# A nanobody interface with the toxin RelE

The target is RelE, the toxin of a bacterial addiction module. The site is a largely helical surface bordered by a strand, mixing charged and hydrophobic side chains.

Target sequence: MAYTVEFLKTAEEELAKLPKEAQRQIIKKVEVLRNDPRPPVAKQLKSAEKFLRLRVGDYRVIYLVEGKHLVVLVVSIGDRKDIYDRLEELSSRVKKWRHTKA

Starting nanobody: EVQLLESGGGLVQAGDSLRLSCAASGRTFDFYSMGWFRQAPGKEREFVAAIRWSGGSTYYADSVKGRFTISRDNAKNTVYLQMNSLKPEDTAIYYCAAFLVIKEDYLRDPNNADYWGQGTQVTVSS

Co-folded model of the target and the binder:
Amino acid sequence: MAYTVEFLKTAEEELAKLPKEAQRQIIKKVEVLRNDPRPPVAKQLKSAEKFLRLRVGDYRVIYLVEGKHLVVLVVSIGDRKDIYDRLEELSSRVKKWRHTKA
Amino acid sequence: EVQLLESGGGLVQAGDSLRLSCAASGRTFDFYSMGWFRQAPGKEREFVAAIRWSGGSTYYADSVKGRFTISRDNAKNTVYLQMNSLKPEDTAIYYCAAFLVIKEDYLRDPNNADYWGQGTQVTVSS
């Protein structure tokens, strides 16, 4: 059963700012999530939204699995130094996205 | 590593319709914005239409607004260009283009495309 990968608009913007090679590498890793949304290399973060994290070079991809709609939602993409400082903000963005799915 | 193949071109009369298809190979089709460009003899390649990789937003050159419609079917890895009310000035080779994750304003510039198809000829006689 394959999942649909969606990006929050803010995550699209974050991805678009990266060098093209980084974009390609991140897309390759995220594509795998369609058929394996919780791969062994993904780490579940201690957060209310149960975010998962993939490492891609110096970057981190924060996502969650919305099983009700078979969606892998990419929530944020950023440098490894900065991405974890924003988890509360990301939770707010996800709540907004969920209302559009209800 | 994306290959694009256009089809559906041909010779038609002014006022007729044609539908172009662009089949993409590769697992990452969903992450590419797709565009159609065209090139008439002696002219530079010009923007026709584009569709965003997410959200489905569409964009058109002024010369084709209201006559052409771009759409995509991610299950079939295919993008379409429905061309209605064709005019002789629409005569050109039509090219499919794929853009890896860039801002919408950049989709109008052929220099930002990551991959191109081989093209399909559309000829509209008066």

Residues are numbered sequentially along each chain, not by an antibody scheme. Every structure and binding verdict here is a computed prediction, not a measurement. Each candidate edits the template, the best nanobody so far.

## The CDR loops against the helices and strand

Problem: Binder S54 hydrogen-bonds to target E12, while L100 rests on target R24 and I27 and makes a backbone hydrogen bond to K20. Does S54D+L100A improve recognition?

Solution: No; predicted recognition is about unchanged, and the template stays. D54 puts negative charge beside target E12, and A100 keeps the packing but loses the K20 bond. New hydrogen bonds, from binder Y32 to target E31 and binder I102 to target Q23, may compensate.

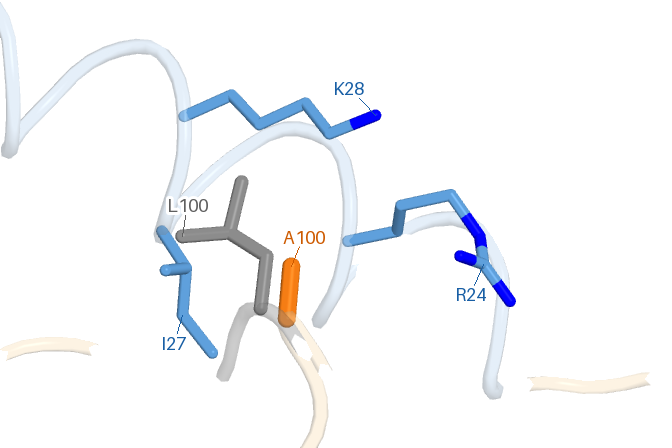
L100A near target R24, I27 and K28 (blue), with the old side chain (gray) overlaid on the pose of the new (orange). These views use one predicted model apiece and draw its polar contacts as dashes; the discussion ignores those that don't recur across predictions.

Problem: Does L100E, replacing that same leucine against target R24 and I27, strengthen binding?

Solution: No, predicted binding weakens. No reliable pose emerges, so contacts cannot explain why glutamate fares poorly beside basic residues.

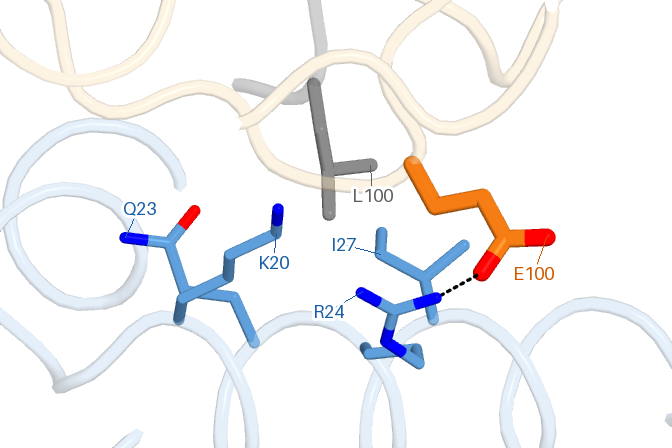
L100E with target K20, Q23, R24 and I27.

Problem: Binder F31 touches target V5, F7, I27, V30, E31 and R34, and binder V101 touches target L15. What does F31V+V101E do to affinity?

Solution: It reduces predicted affinity. The binder's placement is uncertain, and neither edit can be blamed alone.

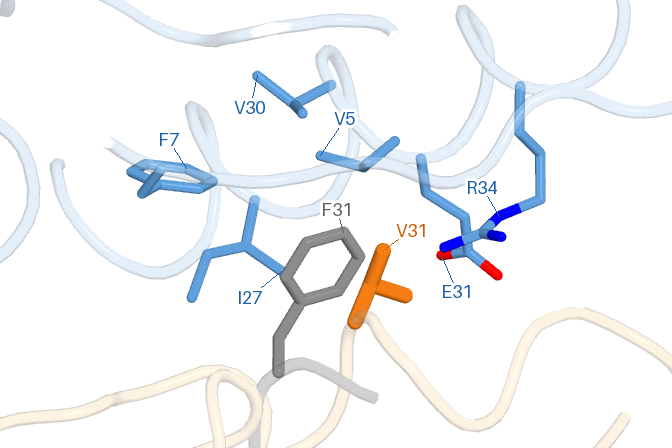
F31V with target V5, F7, I27, V30, E31 and R34.

Problem: F31E swaps the ring on that largely hydrophobic patch for an acid. If built, would it beat the template?

Solution: Probably not; they are predicted to be even. Without a dependable pose, this tolerance goes unexplained. The starting design remains the template.

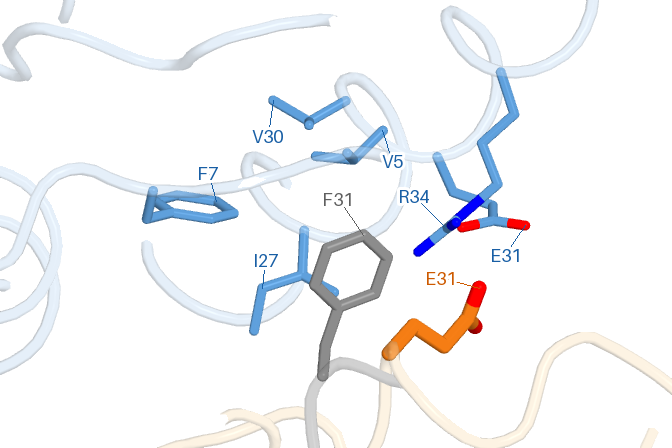
F31E with target V5, F7, I27, V30, E31 and R34.

## CDR2 and the region around target E12

Problem: Binder G55 has no lasting target contact. Does G55R improve recognition?

Solution: Yes, predicted recognition improves greatly, and this becomes the template. R55 forms a salt bridge with target E12, lies against K9 and E12, and hydrogen-bonds to the F7 backbone. The pose shifts, costing binder R52 its E12 bridge and binder F31 some packing. Arginine's reach, charge and hydrogen-bond donors probably outweigh those losses.

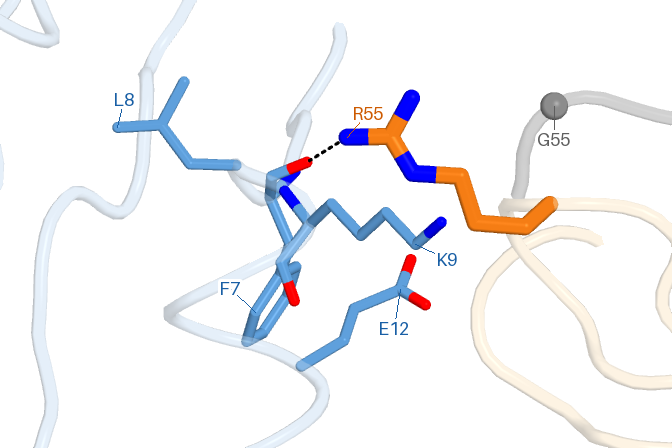
G55R with target F7, L8, K9 and E12.

## CDR1 and CDR3 along the charged helix

Problem: Binder D30 forms a salt bridge with target R34. Does D30S strengthen binding?

Solution: No, modelled binding stays about the same, so D30 remains. The pose shifts and serine hydrogen-bonds to R34, perhaps standing in for the bridge.

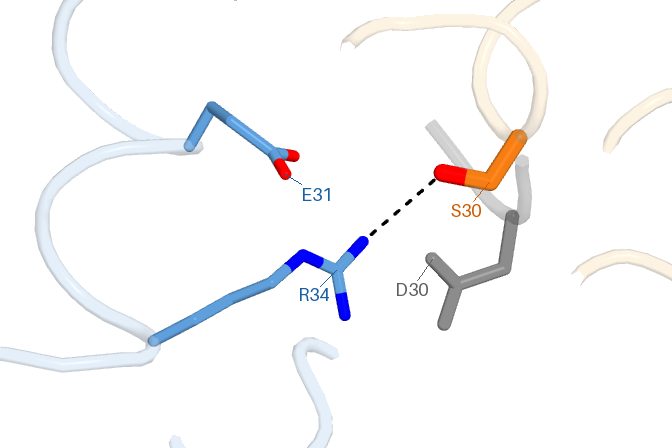
D30S with target E31 and R34.

Problem: Binder T28 leans on target R34. What does T28H do to affinity?

Solution: It leaves predicted affinity essentially alone and is not kept. Histidine hydrogen-bonds to R34 and binder R52 regains its bridge to target E12, apparently without net benefit.

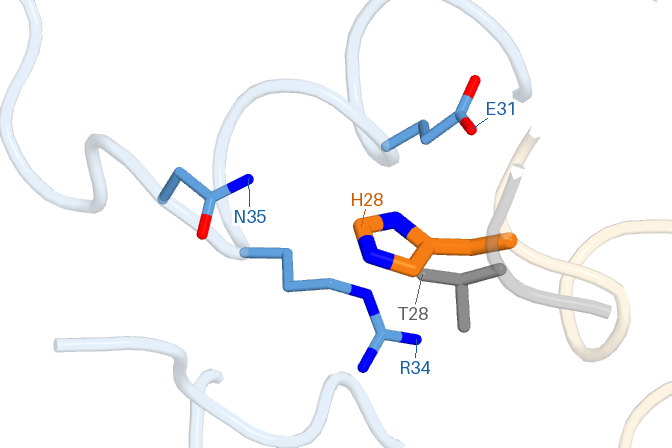
T28H with target E31, R34 and N35.

Problem: Binder L100 now lies against target R24 and K28. Would an L100K variant outbind the template?

Solution: Probably not; the prediction is a tie, and L100 stays. Lysine keeps the R24 contact but loses K28. Since alanine was also tolerated, alongside S54D, leucine seems dispensable here, although glutamate fared worse.

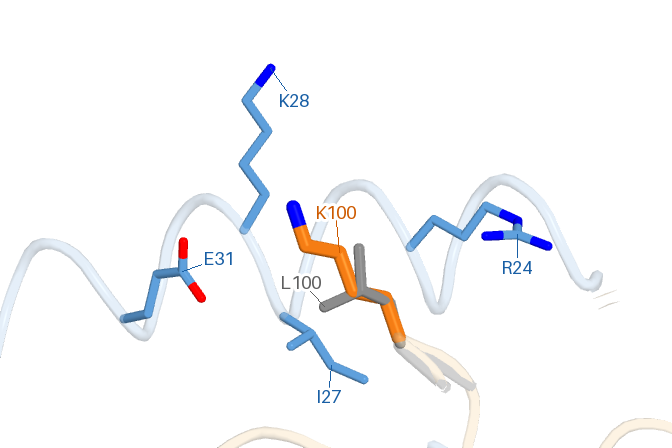
L100K with target R24, I27, K28 and E31.

Problem: Binder Y32 only grazes target E31. Does Y32F improve recognition?

Solution: No; computed recognition is about the same, and the template stands. Phenylalanine makes no persistent contact, suggesting that the tyrosine hydroxyl contributes little.

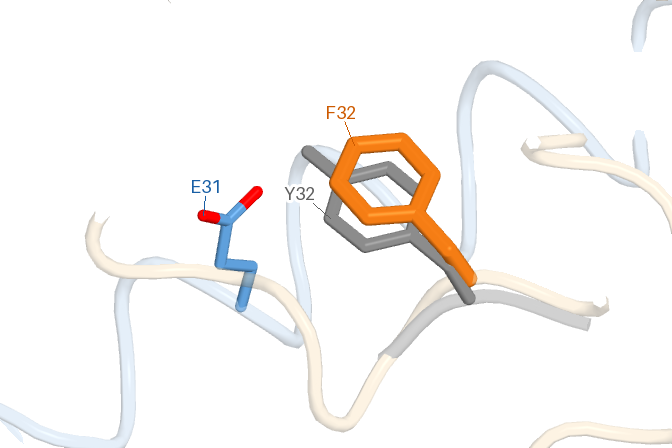
Y32F with target E31.

Problem: Binder N112, in CDR3, touches and hydrogen-bonds to target K20, and makes a backbone hydrogen bond to R24. Does N112Y strengthen binding?

Solution: No, binding is predicted to weaken. Tyrosine holds neither partner, probably because its bulky ring cannot reproduce the compact amide's geometry.

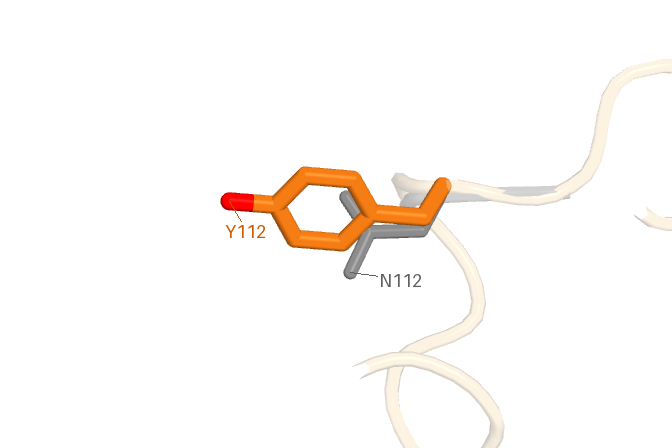
N112Y, with the old binder overlaid on the new pose and no target residue near enough to draw.

## CDR1 at the hydrophobic patch, with CDR2 and CDR3

Problem: Binder F31 now touches target V5, E31 and R34, while Y106 in CDR3 lies on target K20 and Q23. What does F31L+Y106F do to affinity?

Solution: It raises predicted affinity, and both edits join the template. Both positions keep their partners, while binder R52 bridges to target E12 and binder L100 reaches target I27. Leucine may fit more comfortably, or phenylalanine may shed water more easily than tyrosine; the credit cannot be divided.

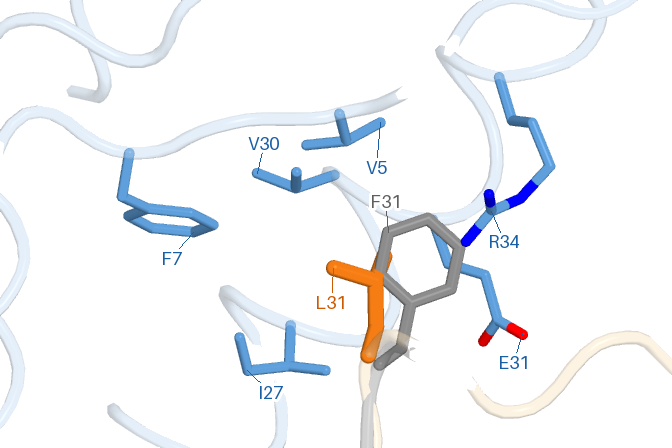
F31L with target V5, F7, I27, V30, E31 and R34.

Problem: Binder L31 sits against target V5, E31 and R34. If built, would L31D beat the template?

Solution: Probably not; it is predicted to fall far short. Aspartate bridges to target R34, but binder D30 loses its own bridge there. Lost V5 packing and repulsion from target E31 probably add to the cost. F31E was tolerated in an earlier template, so the penalty for an acid may depend on its length or setting.

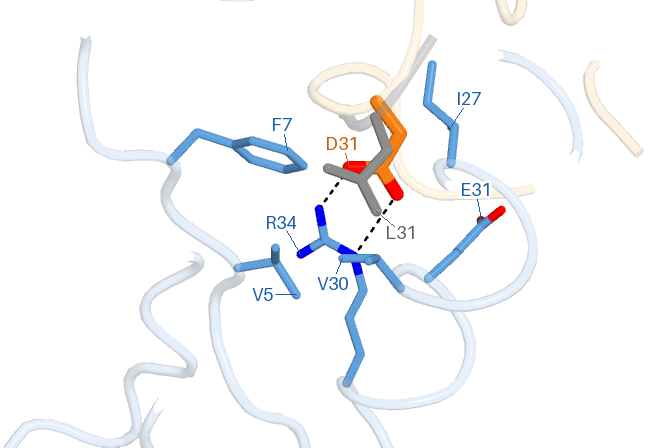
L31D with target V5, F7, I27, V30, E31 and R34.

Problem: Does L31Q, offering those same three target residues a neutral amide, improve recognition?

Solution: No, predicted recognition worsens. Glutamine keeps target V5 and R34 but loses E31, and binder L100 leaves target I27. In this template, a polar tip seems to suit the patch less well than leucine.

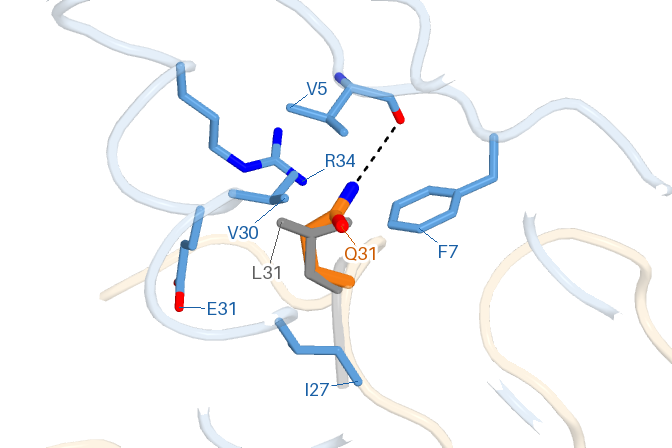
L31Q with target V5, F7, I27, V30, E31 and R34.

Problem: Binder L31 occupies that patch, and binder R52 pairs with target E12. Does L31N+R52V strengthen binding?

Solution: No, modelled binding gets weaker. Asparagine retains only target E31, and valine scarcely reaches E12. Either the reduced packing or the missing salt bridge could be responsible.

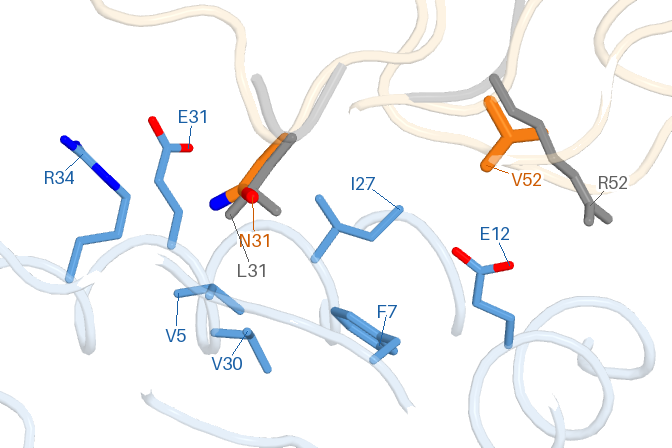
L31N+R52V with target V5, F7, E12, I27, V30, E31 and R34.

Problem: Binder Y32 still just brushes target E31. What does Y32L do to affinity?

Solution: It raises predicted affinity and enters the template. L32 has no stable target contact. Neighbouring L31 gains target V30, while binder L100 and I102 lose target I27 and E12, respectively. The contacts give no clear explanation; since Y32F made little difference, removing the ring may let CDR1 settle differently.

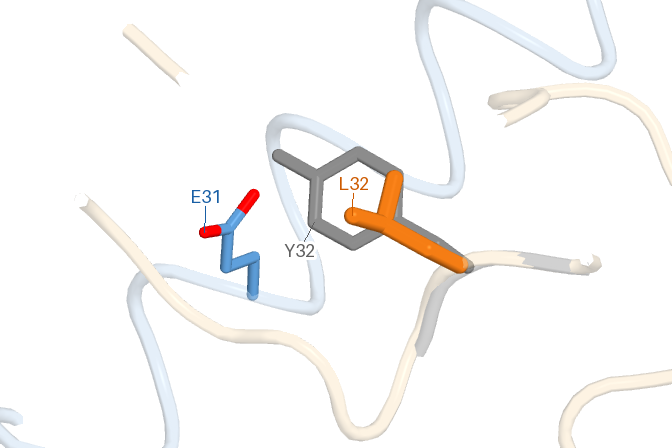
Y32L with target E31.

Problem: Binder L31 touches target V5, V30 and E31, and binder R55 engages target F7, K9 and E12. Would L31A+R55I outbind the template?

Solution: Probably not; it is expected to fall far short. Alanine only skims target I27 and E31. Isoleucine still lies against K9 and E12, with a backbone hydrogen bond to E12, but the salt bridge and F7 bond disappear. Losses at both positions plausibly contribute.

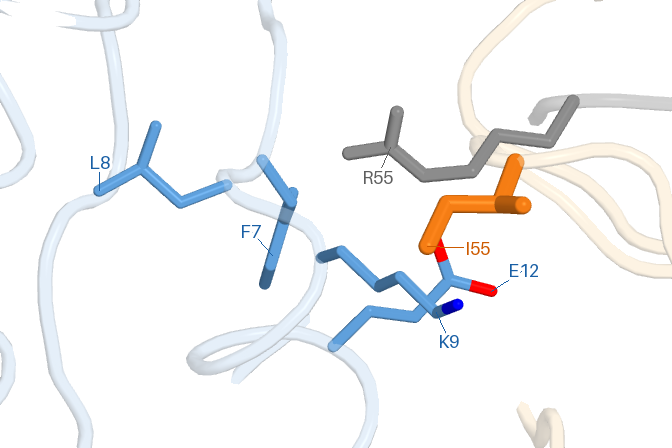
R55I with target F7, L8, K9 and E12.

## The whole interface

The best design carries F31L+Y32L+G55R+Y106F. It is predicted to bind far better than the start, with moderate confidence in the modelled interface.

Final sequence: EVQLLESGGGLVQAGDSLRLSCAASGRTFDLLSMGWFRQAPGKEREFVAAIRWSRGSTYYADSVKGRFTISRDNAKNTVYLQMNSLKPEDTAIYYCAAFLVIKEDFLRDPNNADYWGQGTQVTVSS

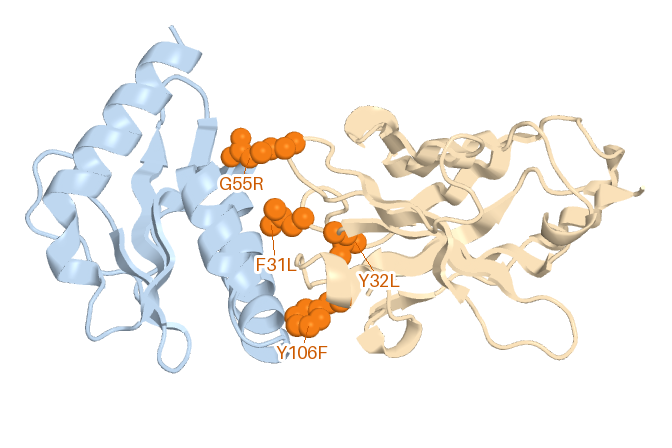
The final complex, with the target pale blue, the binder pale orange and the changed side chains as orange spheres.

What does RelE want from a binder? In CDR2, the predictions favor arginine at 55, the clearest single gain, reaching target E12 and the F7 backbone. Binder R52 and S54 also engage E12, while W53 covers target F7 and I27.

In CDR1, they favor leucine at 31 against target V5, V30 and E31, and leucine over an aromatic ring at 32. Binder position 30 can meet target R34 with either aspartate or serine.

In CDR3, the favored design lays hydrophobic L100, V101, I102 and F106 along the helical surface, with N112 and D114 as polar partners for target K20 and R24.

The predictions discourage aspartate or glutamine in place of binder L31, glutamate at 100 and tyrosine at 112. Shrinking residue 31 while removing either CDR2 arginine also fares poorly. An opposite charge nearby is not enough to justify an edit: the new side chain must also suit its other neighbours.